# Side-chain changes in a nanobody modelled against a DUF4369 protein

The target is a DUF4369 domain-containing protein from *Pedobacter*.

Target sequence: MKNAYLLIWGLLSLSLTQCSKIPASESIALEKCNLTGKLTGIETQQGTVYFTNEVSGIILTEYRYIIVTGSQKLPLLLCNYPAAKYPLKAKESKTLTFSAKVEVLPAETDAVSINAELTAIRF

Starting nanobody (VHH) sequence: EVQLVESGGGLVQAGGFLRLSCELRGSTLDDYATAWFRQAPGKEREFVAGMSLYTYYAEFVKGRFTISRDNAKSTVYLQMSSLKPEDTAIYFCARADSLLISRRPEDYDYWGRGTQVTVSS

In silico complex, binder last:
Amino acid sequence: MKNAYLLIWGLLSLSLTQCSKIPASESIALEKCNLTGKLTGIETQQGTVYFTNEVSGIILTEYRYIIVTGSQKLPLLLCNYPAAKYPLKAKESKTLTFSAKVEVLPAETDAVSINAELTAIRF
Amino acid sequence: EVQLVESGGGLVQAGGFLRLSCELRGSTLDDYATAWFRQAPGKEREFVAGMSLYTYYAEFVKGRFTISRDNAKSTVYLQMSSLKPEDTAIYFCARADSLLISRRPEDYDYWGRGTQVTVSS
Repeated sequence: MKNAYLLIWGLLSLSLTQCSKIPASESIALEKCNLTGKLTGIETQQGTVYFTNEVSGIILTEYRYIIVTGSQKLPLLLCNYPAAKYPLKAKESKTLTFSAKVEVLPAETDAVSINAELTAIRF
Repeated sequence: EVQLVESGGGLVQAGGFLRLSCELRGSTLDDYATAWFRQAPGKEREFVAGMSLYTYYAEFVKGRFTISRDNAKSTVYLQMSSLKPEDTAIYFCARADSLLISRRPEDYDYWGRGTQVTVSS
């Protein structure tokens, strides 16, 4: 039984075939952020996420989730990391695959991070 | 055991150049931020440049210094050009347990002994 039988995504209630069990596809609802600047999309990136209150010696008012990725010139300051499902302790890190909308900074901006909204995440 | 070994310091005339090397023994470069700091006599240790998956430079060295690396040699470089007498300092290599580059010395977990750079007028 596959998608051709039903319109139901990821609800394979029964399979008796010799095929390996299909893992349940987890759909993570990512909250939208109110980023107001110009944004650009990046897709299917590799990175490492941190939970920290400091970026480049700038003390944040609270702990925030930061991704370091080789595809960007600065760390990404996440506005919508799903912490309830994927908790991180202070100074912990975890590698991930992600997609995001990232702020486009003006040339020669003196910034230490880029604001970003996740659009997909996988550990 | 992680060990950081700096080399390449020396005496140079103003306007000259040097390349500093930091070999990170017992460590990889891909998982950690590496940074150069410097300390002049009577001053606090100050951030110069950092490298992880991205680079970050202190404002005073913009356009004069370039950080780079060679992963096969586990070595980070600081190419210094247009040197000024105020660049005279002991230069230290440091590694954090994080990919996040920080300007604060206390955020770095391993330090080299430093290499002296002296720029004469």

Every structure and binding outcome described here comes from computation, not experiment.

## CDR2 and CDR3 at the target surface

Consider Y56F in CDR2 together with R103F in CDR3. Relative to the starting sequence, the predicted affinity is raised. The starting nanobody cannot be placed reliably on the target, whereas in this variant F56 rests against target S56, L74 and V112. Binder F103 lies over target S56 and G57 and forms a backbone hydrogen bond to target E54. Both changes remove polar groups, which may make these surfaces easier to bury, although their contributions cannot be separated. Both are carried forward into the parent sequence, the best design so far and the basis for further changes.

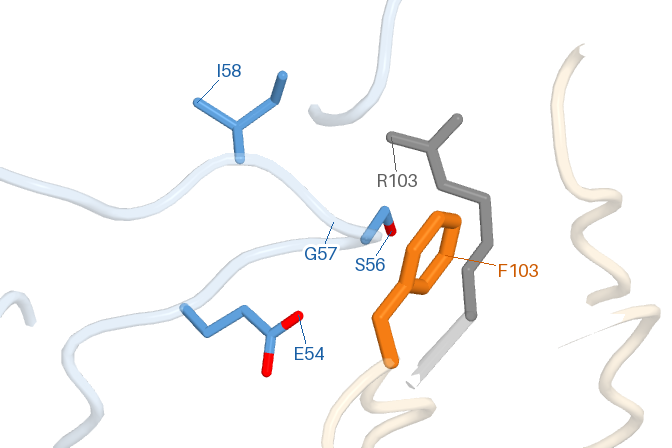
R103F is shown beside target E54, S56, G57 and I58, with the old side chain gray, the new one orange and target residues blue. Throughout, dashed lines are the polar contacts of just the one model drawn; the text counts only contacts that most of the models share.

Once L100I and R104N are made in CDR3, the modelled interaction is severely undermined. In the parent sequence, L100 sits against target Y50, T52 and V68, and R104 forms a salt bridge with target E54. The variant has no dependable binding orientation. Isoleucine branches closer to the backbone and asparagine lacks arginine's charge and reach, so either change could be responsible. Neither is kept.

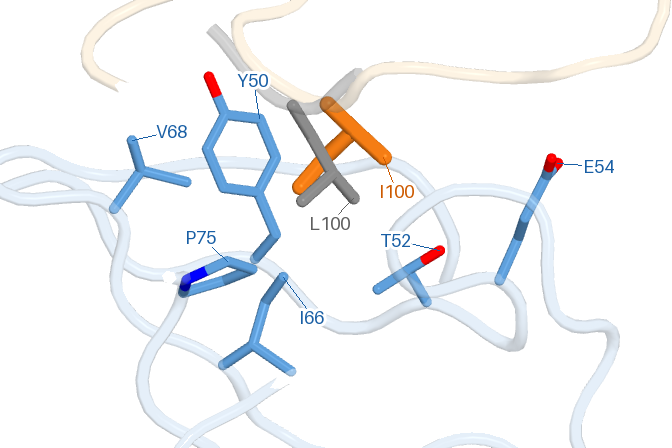
L100I is shown with target Y50, T52, E54, I66, V68 and P75.

The binder bearing L100D is predicted to stick to the target far worse than the parent sequence, and no credible complex emerges. A carboxylate is probably costly to bury where leucine meets target Y50, T52 and V68, so L100 stays.

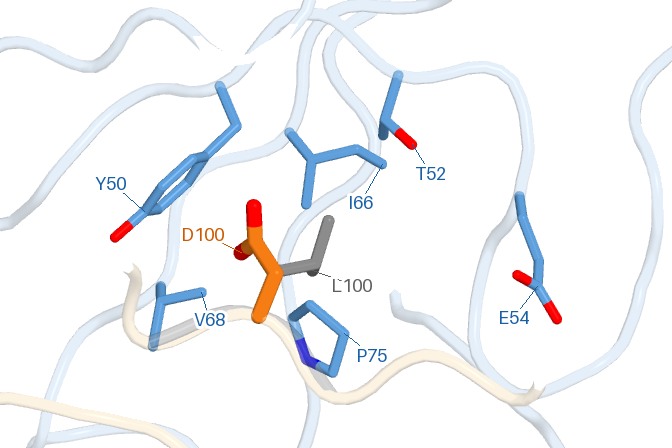
L100D is overlaid on the parent pose among target Y50, T52, E54, I66, V68 and P75.

Against the target, S98Y in CDR3 makes for a much worse predicted binder. The original serine only grazes target Y50, yet with tyrosine the nanobody's placement becomes uncertain. So slight a contact does not explain the loss; a small residue may be needed for the loop to hold its shape.

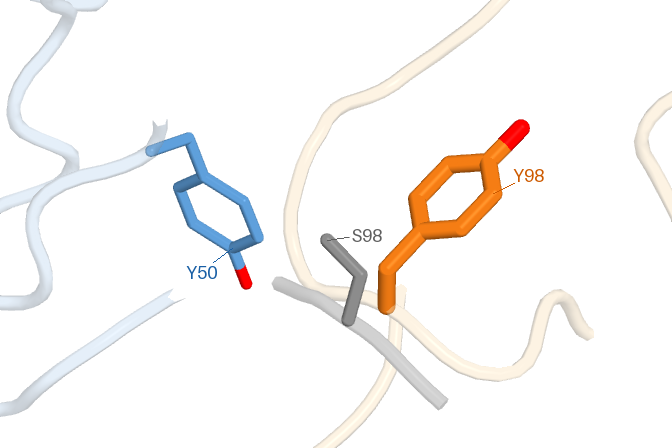
S98Y is shown next to target Y50.

Consider L53H in CDR2. Relative to the parent sequence, the computed affinity is sharply lowered. Leucine lies against target V68 and G70, and the histidine variant finds no convincing position. A polar ring is plausibly a poor match for a surface made of valine and glycine.

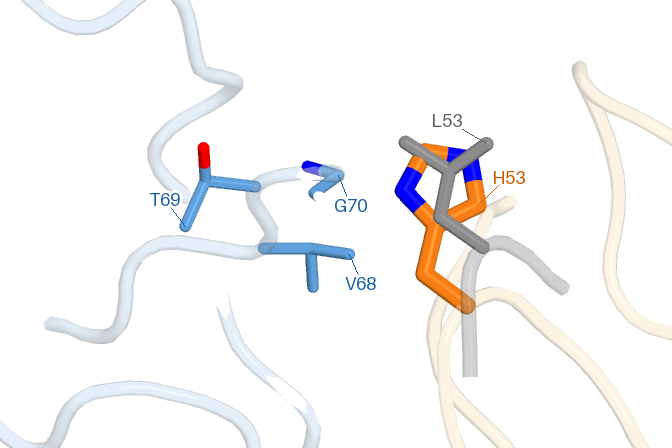
L53H is shown with target V68, T69 and G70.

Once the neighbouring change Y54T is made, the predicted interaction is greatly weakened. Binder Y54 spans target V68 and P75, and without it the complex is no longer well defined. Threonine is probably too short to cover these nonpolar residues.

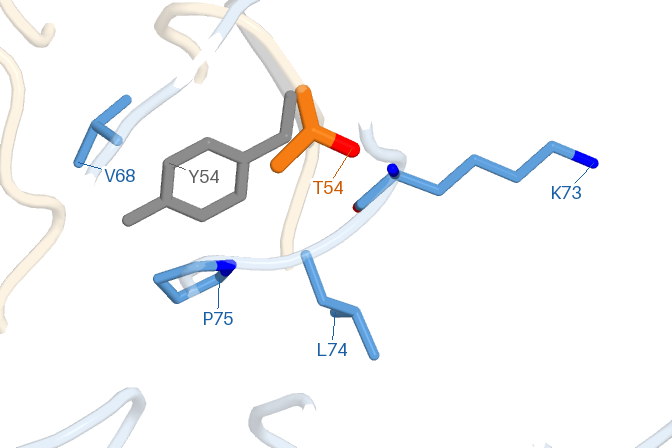
Y54T is overlaid on the parent pose beside target V68, K73, L74 and P75.

The binder bearing S102G in CDR3 is expected to hold the target far less well than the parent sequence. Serine hydrogen-bonds to target E54, while the variant lacks a reliable pose. Glycine removes the hydroxyl and frees the backbone, and either effect could unsettle the loop.

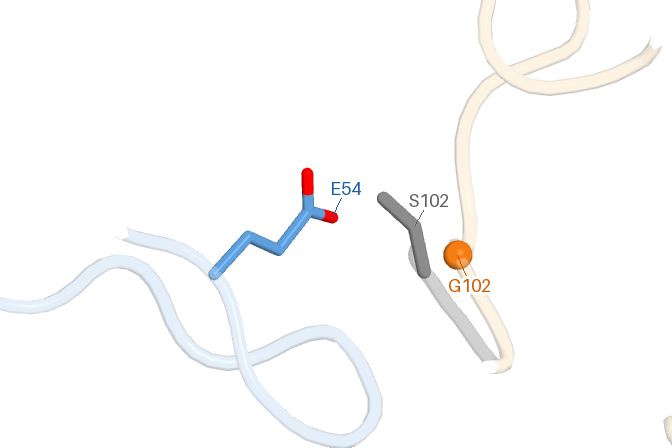
S102G is shown next to target E54.

Against the target, S98R makes for a far poorer binder in the model. Serine's glancing contact with target Y50 again gives way to an uncertain placement. Arginine and tyrosine differ chemically but are both large, which suggests that bulk is the difficulty. The parent sequence still carries only Y56F and R103F.

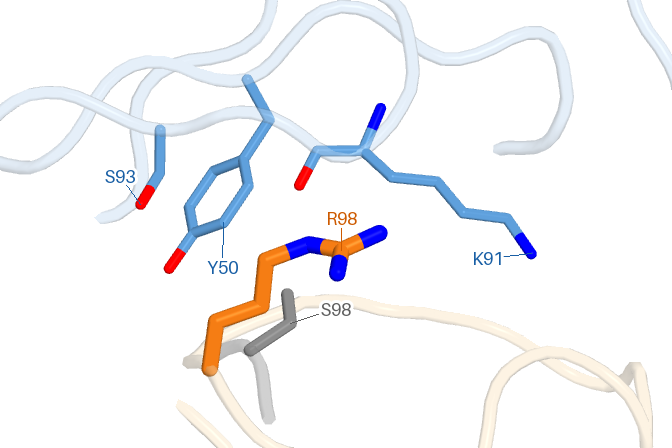
S98R is overlaid on the parent pose with target Y50, K91 and S93.

## CDR2 and CDR1 at the margins of the interface

Consider E59H in CDR2. Relative to the parent sequence, the predicted affinity is raised. Neither residue makes a lasting contact with the target, and elsewhere binder R104 loses its salt bridge to target E54. The contacts therefore do not explain the gain, though they suggest that this salt bridge is dispensable. E59H joins the parent sequence.

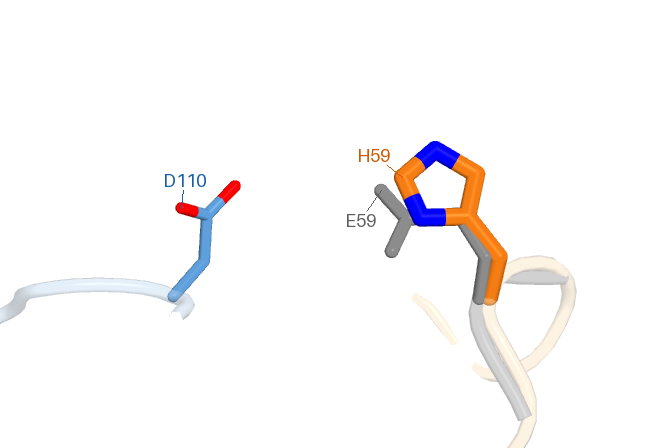
E59H is shown with target D110.

Once A33V is made in CDR1, the modelled interaction is greatly strengthened. Neither alanine nor valine touches the target consistently, but binder L100 now reaches target P75. The larger side chain may fill space within the nanobody and so support CDR3 indirectly. A33V is also carried forward.

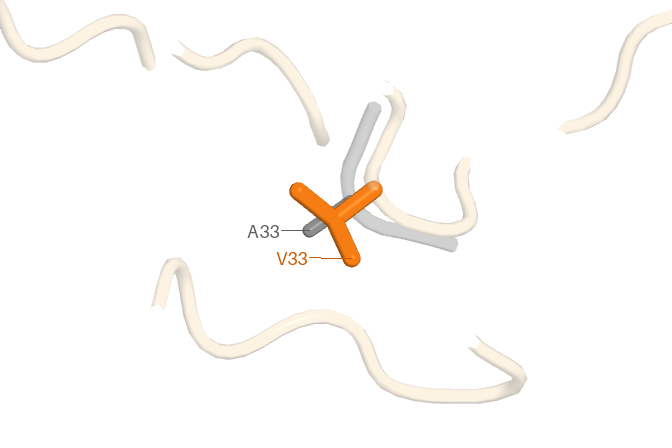
A33V is shown with no target residue near enough to be drawn.

## CDR3 and CDR2 around target E54 and V68

The binder bearing S102R and F103N is predicted to stick far worse than the updated parent sequence. R102 hydrogen-bonds to target T52 and merely rests against target E54, to which serine was bonded. N103 keeps the contact with target G57 but loses both target S56 and the backbone bond to E54. Elsewhere, binder L53 gains target T69, binder F56 leaves target L74, and binder R104 loses its hydrogen bond to target N53. The new contacts apparently fail to offset a looser hold on this target loop, though neither change can be blamed alone.

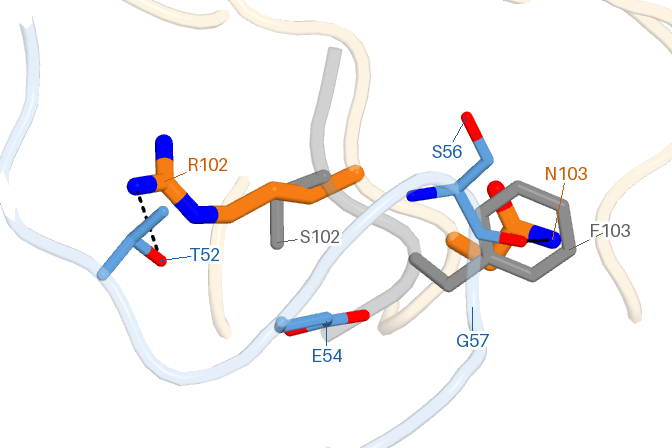
S102R and F103N are shown with target T52, E54, S56 and G57.

Against the target, L99I with S102G makes for a much weaker predicted binder. In the parent sequence, L99 lies against target Y50 and V68 and makes a backbone hydrogen bond to Y50, while S102 bonds to target E54. The variant cannot be positioned with confidence. Since S102G alone is very damaging in the earlier parent sequence, this result says little about isoleucine at position 99.

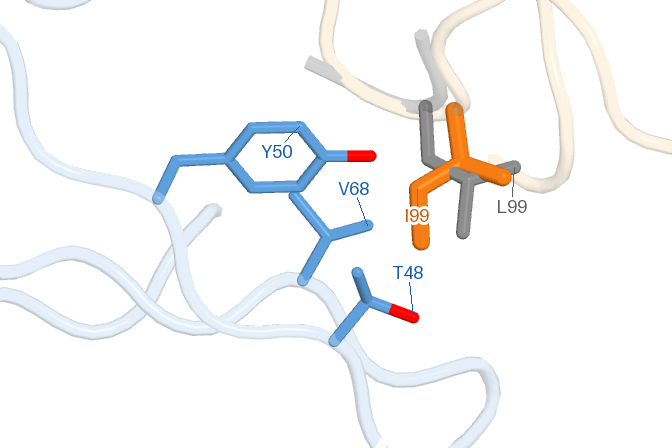
L99I is overlaid on the parent pose beside target T48, Y50 and V68.

Consider L53N. Relative to the parent sequence, the computed affinity is steeply lowered. Where leucine presses on target V68 and G70, asparagine only brushes those residues and T69. Binder R104 also loses its bond to target N53 and its contact with target E54. As with histidine, a polar side chain seems ill suited to this patch.

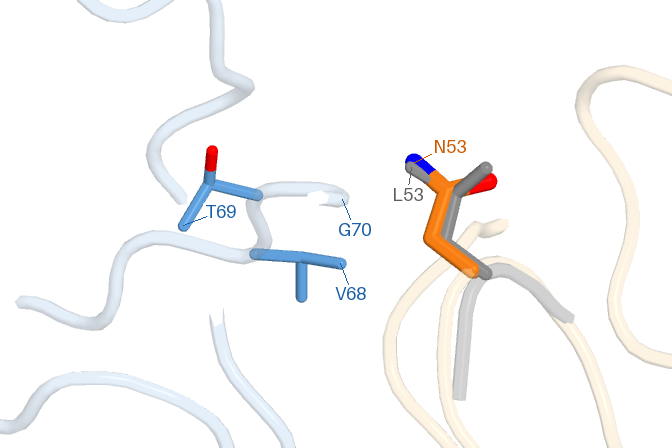
L53N is shown with target V68, T69 and G70.

Once L53M is made, the predicted interaction is undermined, though less severely than with histidine or asparagine. Methionine keeps the contacts with target V68 and G70 and adds T69, so touching more residues is no guarantee of improvement. Nonpolar character probably limits the loss, while leucine's branched, less flexible shape may fit best. L53 is retained.

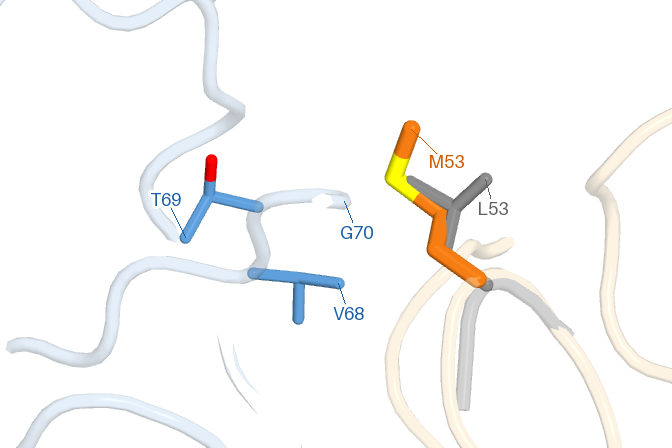
L53M is shown with target V68, T69 and G70.

The binder bearing S98R, now alongside E59H and A33V, is expected to stick far worse than the parent sequence. Serine still only skims target Y50, and arginine again leaves no trustworthy complex. The intervening changes apparently create no room for bulk here.

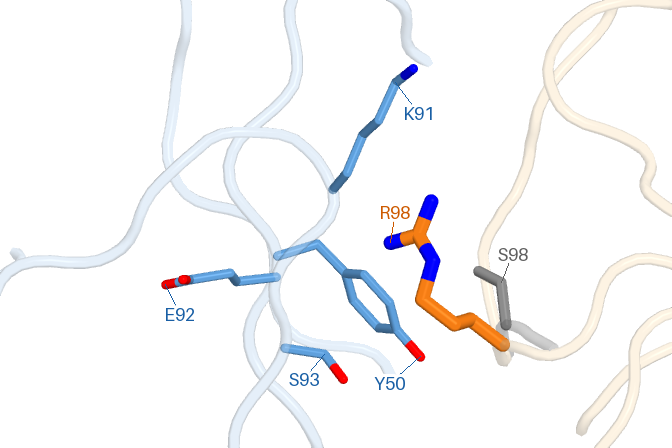
S98R is overlaid on the parent pose with target Y50, K91, E92 and S93.

Against the target, S102Y makes for a far worse binder in the model. Serine's hydrogen bond to target E54 is replaced by a faint contact. Binder L100 also loses target P75, and binder R104 its bond to target N53. Tyrosine retains a hydroxyl but probably holds it too far out, and its ring may displace the loop.

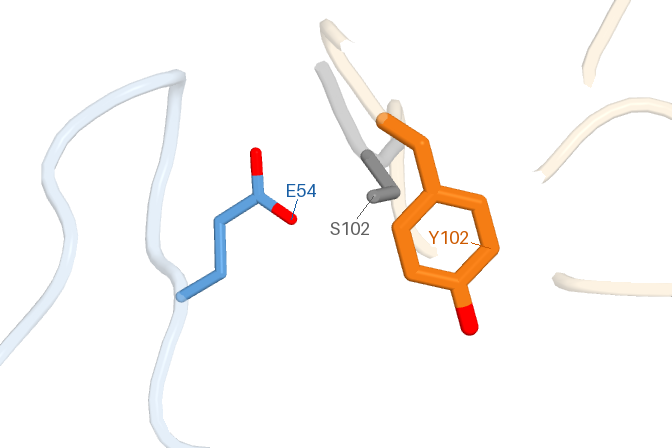
S102Y is shown next to target E54.

Consider Y54F in CDR2 with D107Y in CDR3. Relative to the parent sequence, the predicted affinity is greatly lowered, and no reliable pose remains. Phenylalanine could in principle cover target V68 and P75 as binder Y54 does, and replacing D107 removes a negative charge close to target E54. The contacts thus leave the loss unexplained. The tyrosine hydroxyl or the aspartate may have a structural role, but the paired changes cannot distinguish these possibilities. Neither change is kept.

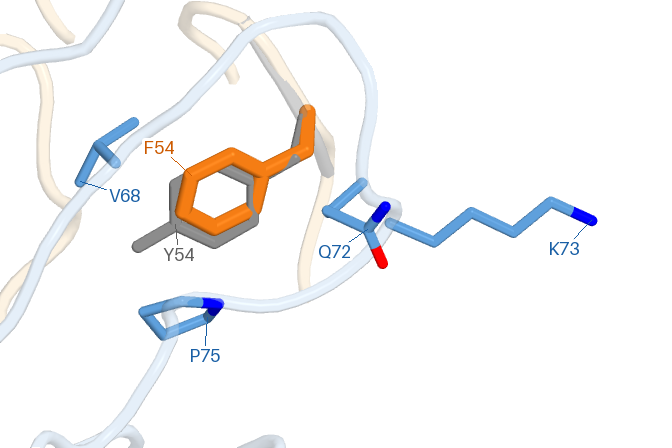
Y54F is overlaid on the parent pose beside target V68, Q72, K73 and P75.

## The interface as a whole

The best design carries A33V, Y56F, E59H and R103F. It is predicted to bind far better than the starting nanobody, with a confidently modelled interface.

Final sequence: EVQLVESGGGLVQAGGFLRLSCELRGSTLDDYVTAWFRQAPGKEREFVAGMSLYTFYAHFVKGRFTISRDNAKSTVYLQMSSLKPEDTAIYFCARADSLLISFRPEDYDYWGRGTQVTVSS

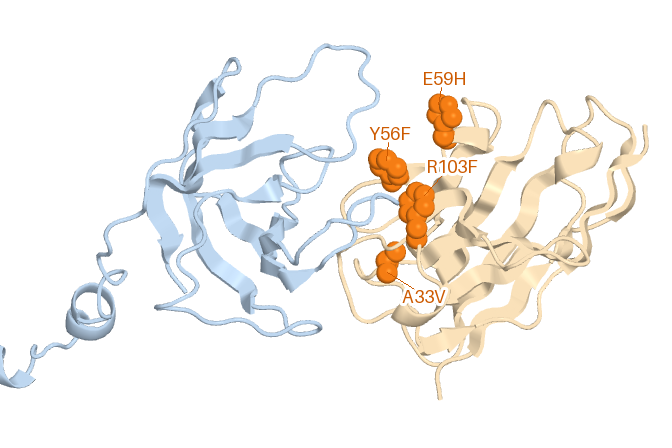
The final complex is shown with the target pale blue, the binder pale orange and the side chains that differ from the start as orange spheres.

The predictions favor a binder that covers target Y50, V68 and P75 with closely fitting hydrophobic side chains. Binder L53, Y54, L99 and L100 all meet V68. Leucine is preferred at position 53, even over methionine, while tyrosine is preferred to threonine at 54 and leucine to aspartate at 100.

Along the target loop from N53 to G57, the predictions favor hydrogen bonds flanked by aromatic rings. Binder S102 and the backbone bond of F103 engage target E54, and binder R104 engages target N53. Phenylalanines at binder positions 56 and 103, supported only as a pair, both lie against target S56. Outside the direct contacts, valine at binder position 33 and histidine at 59 are favored.

The predictions disfavor polar replacements for binder L53, negative charge at 100, bulk at 98, and glycine or tyrosine at 102. They also caution against combining Y54F with D107Y, however harmless that pair appears from its contacts.